# Fitting a minibinder to HolC

A tryptophan flanked by acidic residues sits on a helix of HolC, the chi subunit of DNA polymerase III from Bermanella. With the loop that follows, it forms the site addressed by a 65-residue minibinder. All structures and outcomes here are computed predictions, and none comes from an assay.

Target sequence: MTSIDFYILGHSQQQARLSFACRLAEKAFKEGRQIYVHAQDEQQAKQLDDLMWEYKPESFLPHQIVGEQASQTQVEIGWQDHPSHHFDVLINLVSPQPSFFSRFDRVLEIVIQDETSLAQSRAHYKFYRDRGYEVTHRDLRG

Starting binder: MKEKKEEKKKEIEKEIVEIKRELFEIFLSILKNNNGGGGPDTPRFILMIIRFIFRILAKYLQDAQ

Backbone model:
């Protein structure tokens, strides 16, 4: 059954959410997982594509935007329907949560302190809880 | 002097990103050519080496401050 993890950041800016998504993707990648990052739109997907190369100089995180033909990387970024292949971990950046979330072993939600974003995260939490999913909070606020 | 040093650091970071993109294309080419029988361990091993190299480069960038 899908498990849900909420990572609670102390920052209010979307850039902090995107940077943390890169860190989560790298962590899951190093654990041998297949990661799908669900972006809000094509613009955010391209922003994440660039950010995954630059967020840490020492990192090298192979990734592709969905629809590329070359090969299957462990990390894929998409913004539309379900991912093209089976993946283990969903990093969700969309509200409301994608309908295909239950196809994954884990769903990672990232909470920032902007009021609009908080309201969306509370709605996602209620959605998962009301459907009986196991939800874990990881409070990273210092 | 501090502004000049910070400007050089940002330029080096941009070059590192460009190198990552080029190395990724080479990595994809290796996957393509090795796909017929190289096995899953070869790409993993190459990625370990690549990540090690970027750790060294990142330390060099820090030491250049």
């Amino acid at each position: 059954m899908t498990s849900i993890d909420f990572y609670i950041l102390g920052h209010s800016q979307q850039q902090a959410r995107l940077s943390f998504a890169c860190r989560l993707a790298e962590k899951a990648f190093k654990e041998g997982r297949q990661i799908y990052v669900h972006a809000q739109d094509e613009q955010q997907a391209k922003q994440l594509d660039d950010l995954m190369w630059e967020y840490k100089p020492e990192s090298f995180l192979p990734h592709q935007i969905v629809g590329e033909q070359a090969s299957q990387t462990q990390v894929e970024i998409g913004w539309q329907d379900h991912p093209s292949h089976h993946f283990d971990v969903l990093i969700n950046l969309v509200s409301p949560q994608p309908s295909f979330f239950s196809r994954f072993d884990r769903v990672l939600e990232i909470v920032i302190q902007d009021e609009t974003s908080l309201a969306q995260s509370r709605a996602h939490y209620k959605f998962y809880r009301d459907r009986g999913y196991e939800v874990t909070h990881r409070d990273l606020r210092g | 002097m501090k502004e000049k040093k910070e400007e050089k650091k940002k330029e080096i970071e941009k070059e590192i990103v460009e190198i990552k993109r080029e190395l990724f294309e080479i990595f994809l080419s290796i996957l393509k050519n090795n796909n017929g029988g190289g096995g899953p361990d070869t790409p993993r091993f190459i990625l370990m080496i690549i990540r090690f190299i970027f750790r060294i480069l990142a330390k060099y960038l820090q030491d250049a401050q």

In the starting model, the binder's first helix lays V17, K20, R21 and F24 against that tryptophan, W53. Its second helix brings L47, I50 and F54 to the target's F60. Each design below mutates the best one so far, called the parent, and is compared with it.

## Around the target's F29 and F60

Does pairing L47→E with I50→L reduce the binder's affinity for the target? Yes, predicted affinity decreases. Both positions lie on the second helix, where L47 touches the target's F29, F60 and P62, and I50 also meets F60. The mutant cannot be placed reliably on HolC. A charge in this greasy patch is a plausible cause, though the two mutations are not tested apart.

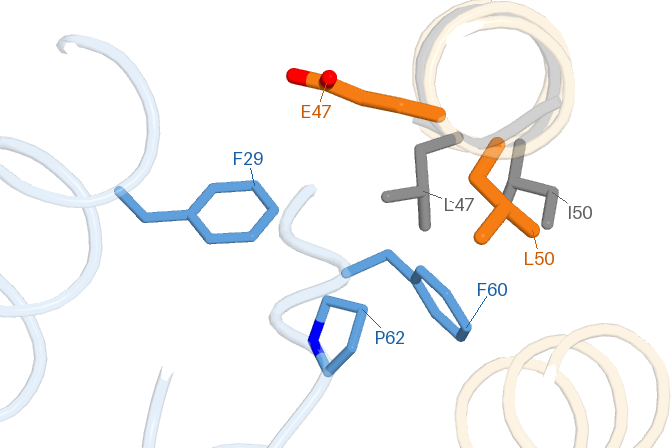
L47→E and I50→L near the target's F29, F60 and P62, with old side chains gray, new ones orange and target residues blue. Throughout, dashed lines are the polar contacts of just the one model drawn; the text goes by what most predictions agree on, which may be fewer bonds.

A quick check on R51→F: gain, loss, or wash? A predicted loss. In the parent, R51 of the second helix rests against the target's F29. Trading it for a ring might seem to suit an aromatic neighbor, but the model finds no dependable arrangement, so contacts cannot explain the result.

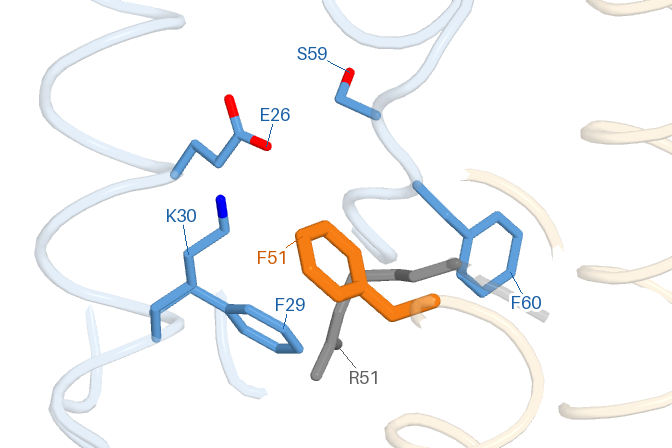
R51→F with the target's E26, F29, K30, S59 and F60.

Does L23→A with L47→Q strengthen the binder's hold? No, modelled binding gets weaker. L23, on the first helix, only grazes the target's F60, while L47 sits among nonpolar rings. The mutant's placement is uncertain. Glutamine is uncharged, so both replacements of L47 may suffer from polarity itself, although each comes with a second mutation.

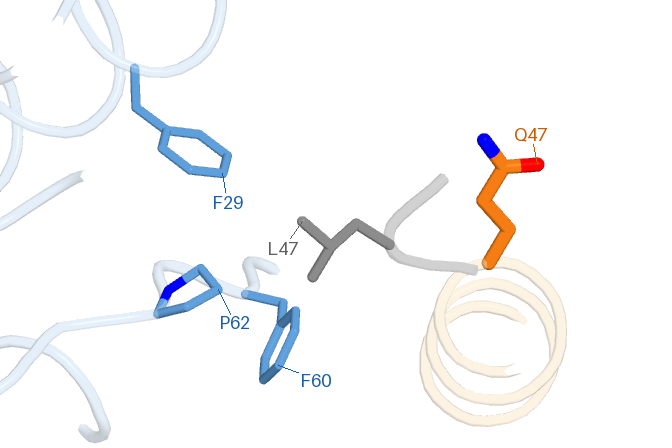
L47→Q beside the target's F29, F60 and P62.

Is I16→R with R51→W beneficial, detrimental, or neutral? Detrimental, by prediction. I16 of the first helix just brushes the target's P57, and R51 leans on the target's F29. No trustworthy complex emerges. Another ring at position 51 thus accompanies a loss in this parent, but the new arginine may share the blame.

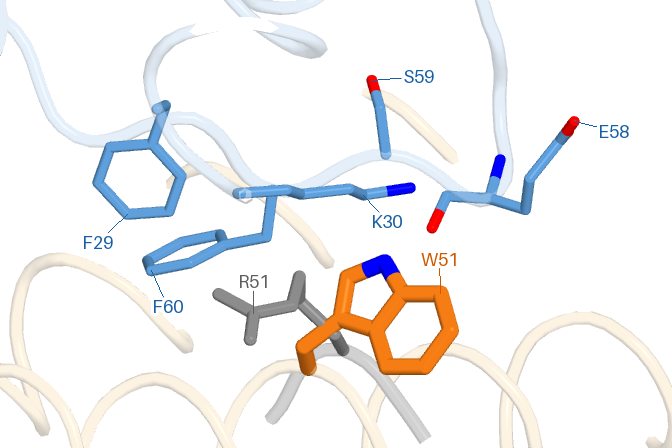
R51→W with the target's F29, K30, E58, S59 and F60.

Does K20→Y reduce affinity? Yes, computed affinity falls sharply. K20 reaches from the first helix to hydrogen-bond with the backbone of the target's W53, K56, P57 and S59, while lying against W53 and F60. Lysine's charged tip can serve several carbonyl oxygens at once. Tyrosine probably cannot fit or bond that way, and the mutant has no clear binding position.

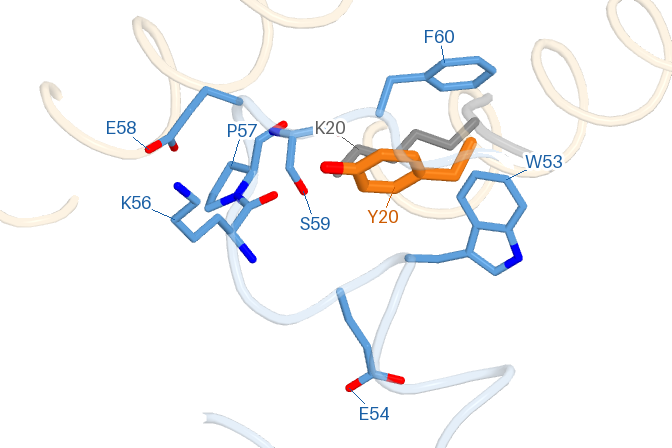
K20→Y amid the target's W53, K56, P57, S59 and F60.

What about P43→K together with R51→F: gain, loss, or wash? A large predicted gain, and this design becomes the parent. On the second helix, P43 has no lasting contact, whereas K43 touches and hydrogen-bonds to the target's Q72. F51 settles against the target's F60, where R51 had faced F29. The binder's E13 and K20 also pick up the target's P57, and R21 adds a salt bridge to the target's E54. Meanwhile the binder's F27 and L47 give up the target's P62 and F60, respectively.

Since R51→F alone is a loss, its effect depends on position 43. The lysine's new bond, or the removal of a rigid proline, may help seat the helix so that the ring can reach F60.

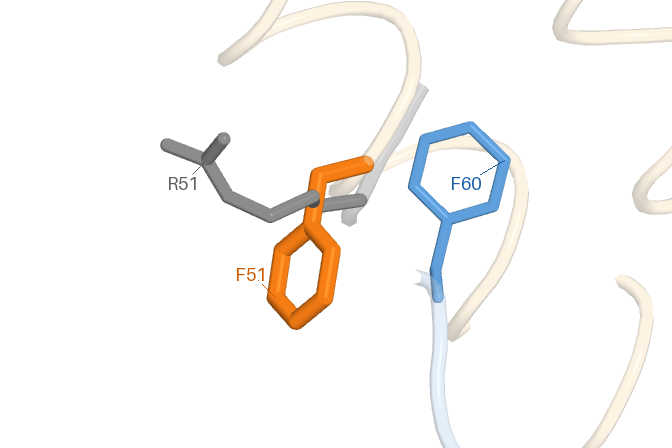
R51→F next to the target's F60.

## The binder's ends and the face toward W53

Does D63→A tighten the binder's grip? No, binding is predicted to weaken, so the parent with K43 and F51 stays. Near the end of the second helix, neither aspartate nor alanine keeps any contact with HolC. The interface offers no explanation.

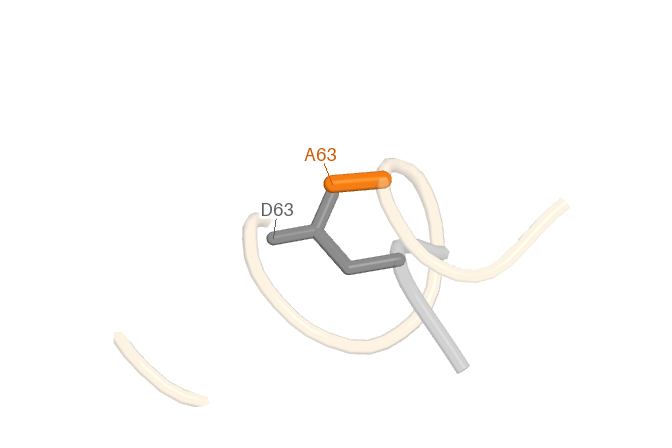
D63→A, with no target residue close enough to be drawn.

Which label fits V17→H with F27→Y: beneficial, detrimental, or neutral? Strongly detrimental in the model. On the first helix, V17 nestles against the target's W53 and E54, while F27 hardly reaches the target's Q72. The mutant docks in no convincing way. Histidine's ring may fit poorly beside the tryptophan, but the tyrosine's share is unknown.

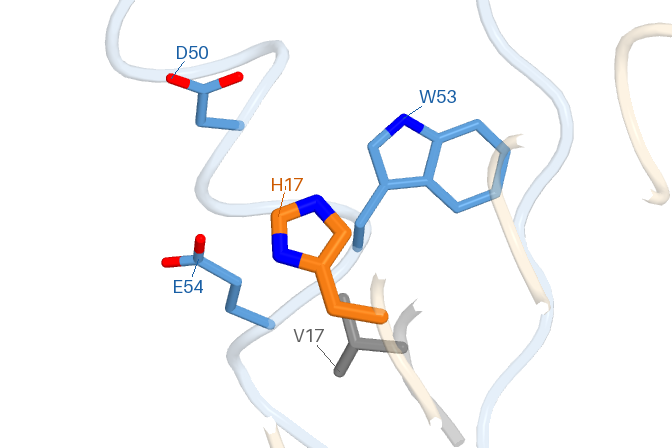
V17→H beside the target's D50, W53 and E54.

Do E7→K and R21→K together lower affinity? No, predicted affinity seems steady, and the parent is kept. Position 7, early in the first helix, has no stable contact either way. R21 forms salt bridges with the target's D50 and E54, and K21 loses them while still lying against W53. The binder's F54 gains contact with the target's S59. Those bridges may be worth little, as is common where water competes for charges.

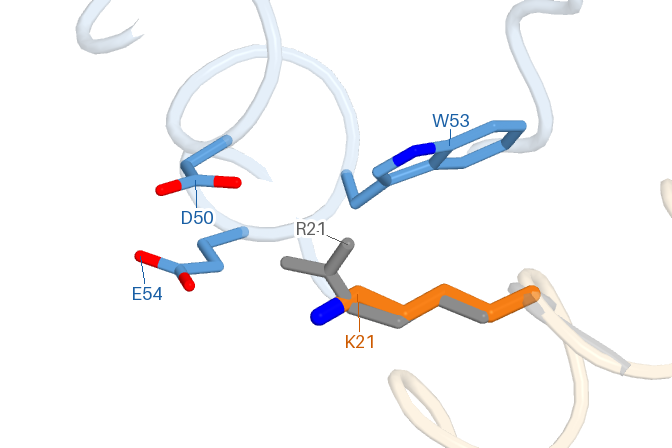
R21→K with the target's D50, W53 and E54.

## Along the target's loop from K56 to T73

Is K20→I with L47→F a gain, a loss, or a wash? A large computed loss, with no reliable placement. In this parent L47 touches the target's P62, and a bulkier ring could crowd it. Isoleucine's side chain, meanwhile, can make none of K20's hydrogen bonds to the target backbone. That echoes K20→Y, though this pair does not isolate the lysine.

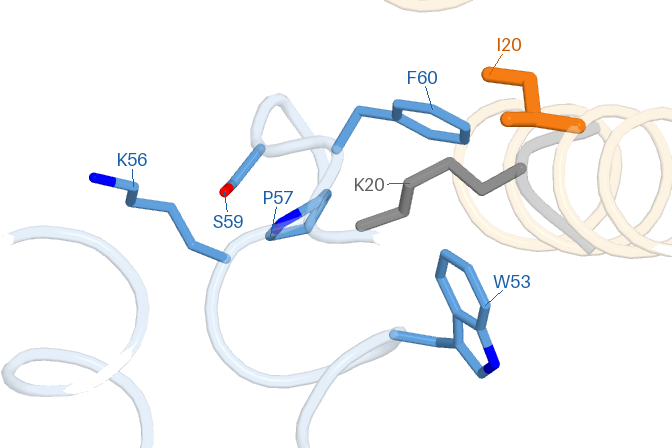
K20→I amid the target's W53, K56, P57, S59 and F60.

Does A58→Y strengthen how the binder holds on? Yes, predicted binding improves, and Y58 joins K43 and F51 in the new parent. In the outgoing parent, this second-helix alanine has no persistent contact. Tyrosine reaches the target's P57 and E58, probably helped by the way aromatic rings sit well against proline. The binder's I16, L23 and F54 also gain contacts with the target's P57, F60 and S59, respectively.

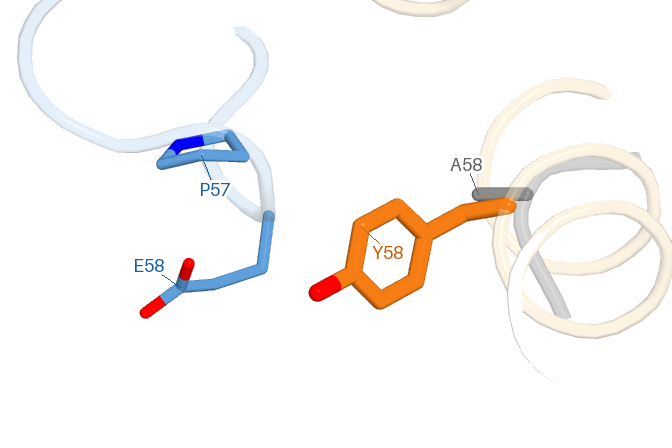
A58→Y beside the target's P57 and E58.

Would you call F24→N beneficial, detrimental, or neutral? The prediction is strongly detrimental. From the first helix, F24 spans the target's W53, P62, Q64 and T73. Asparagine keeps only W53 of these and adds a hydrogen bond to the backbone of the target's H63. The binder shifts: its F27 meets the target's P62, but its L28 and L31 leave the target's Q72, and its F51 leaves F60. The new bond apparently cannot repay the lost packing.

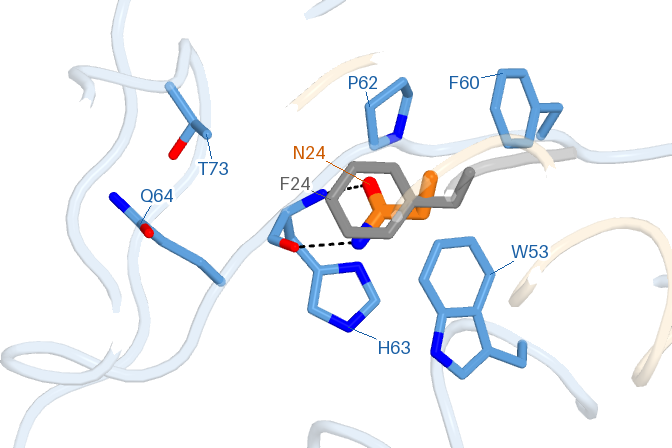
F24→N among the target's W53, F60, P62, H63, Q64 and T73.

## Along the binder's helices

Does E7→K on its own reduce affinity? No, computed affinity is about the same, and the mutation is not carried forward. Neither side chain engages HolC steadily, which probably explains why reversing the charge matters so little.

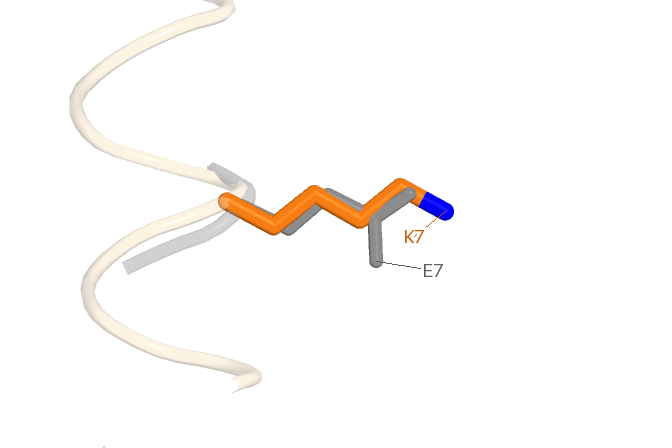
E7→K, with no target residue near enough to appear.

Now V17→K with F24→N: gain, loss, or wash? A large loss in predicted binding. K17 preserves valine's contacts with the target's W53 and E54 and adds salt bridges to D50 and E54, while the binder's R21 gains one to the target's D49. Yet N24 again trades broad packing for a backbone bond, and the binder shifts, pulling L28 and L31 off the target's Q72 and L47 off its P62. F24→N alone suffices for a large loss, and the added charge pairs do not rescue it.

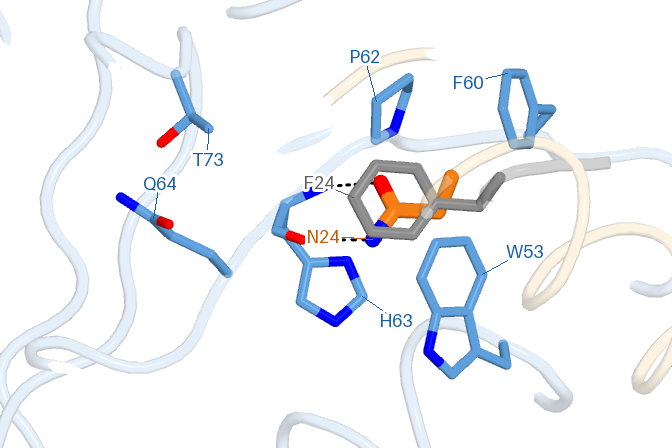
F24→N with the target's W53, F60, P62, H63, Q64 and T73.

Does V17→K with R21→K strengthen the hold? No, modelled binding stays roughly where it was, and the parent stands. K17 again bridges to the target's D50 and E54. K21, like the arginine in this parent, pairs with D50 and touches W53. Lysine seems tolerated at both positions, perhaps because its flexible stem covers the tryptophan while its charge reaches the acids.

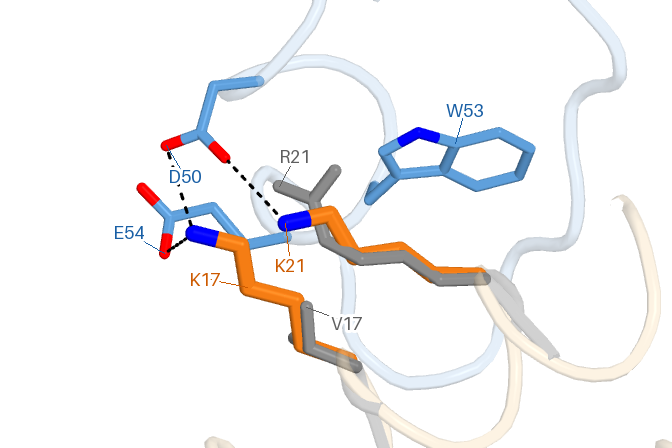
V17→K and R21→K near the target's D50, W53 and E54.

Is L31→V beneficial, detrimental, or neutral? Neutral, as computed, so leucine stays. The shorter side chain still reaches the target's Q72 from the first helix. Elsewhere, the binder's R55 loses a hydrogen bond to the backbone of the target's E58, apparently at little cost.

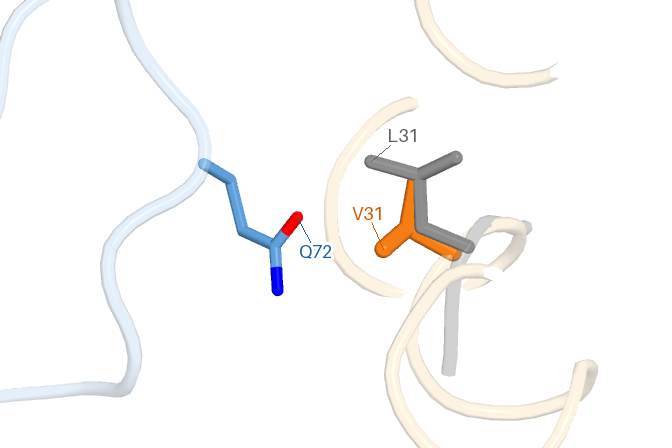
L31→V beside the target's Q72.

Does F51→R reduce affinity? Yes, predicted affinity drops steeply. Restoring the original arginine removes the ring that rests on the target's F60, and the binder can no longer be positioned with confidence. K43 is still present, so it does not seem to sustain the earlier gain by itself. Taken with the loss from R51→F alone, this suggests that K43 and F51 work as a pair.

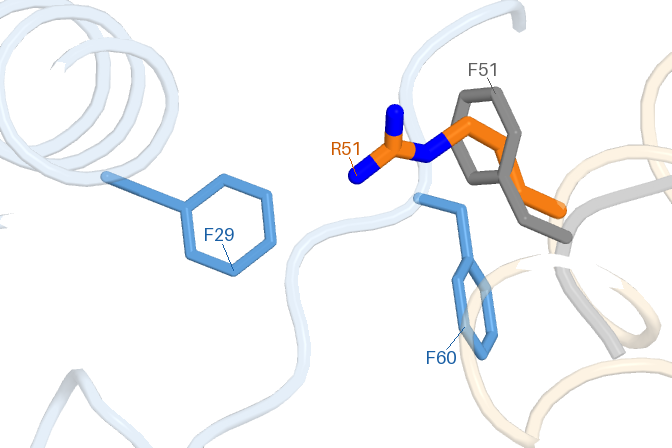
F51→R with the target's F29 and F60.

## The whole interface

The best design carries P43→K, R51→F and A58→Y. It is predicted to bind far better than the starting binder, and its interface is modelled with confidence.

Final binder: MKEKKEEKKKEIEKEIVEIKRELFEIFLSILKNNNGGGGPDTKRFILMIIFFIFRILYKYLQDAQ

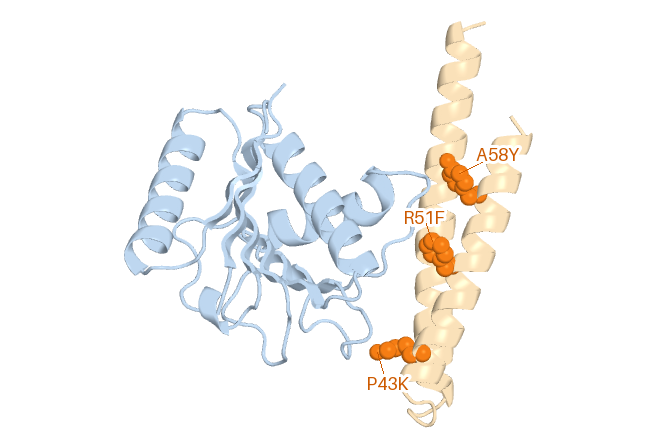
The final complex, with the target pale blue, the binder pale orange and the side chains from P43→K, R51→F and A58→Y as orange spheres.

On the binder's first helix, the predictions favor lysine at 20, bonding to the target backbone from W53 into the loop, and phenylalanine at 24, spanning the target's W53 and P62. Nearby, valine or lysine at 17 and arginine or lysine at 21 are tolerated, and extra salt bridges bring no evident benefit. Positions 7 and 31 also accept the changes tried.

On the second helix, they favor nonpolar cover for the target's F60 and P62 from L47, I50, F51 and F54, with tyrosine at 58 against the target's P57 and E58. Phenylalanine at 51 is favored only alongside lysine at 43, even though that lysine's bond to the target's Q72 is not among the final model's contacts.

The changes to avoid are replacing K20, putting a small polar residue at 24, and separating K43 from F51. Polar residues at 47 and histidine at 17 are suspect, though they are seen only in double mutants. D63 is also worth keeping, since alanine there weakens predicted binding without any steady contact to account for it.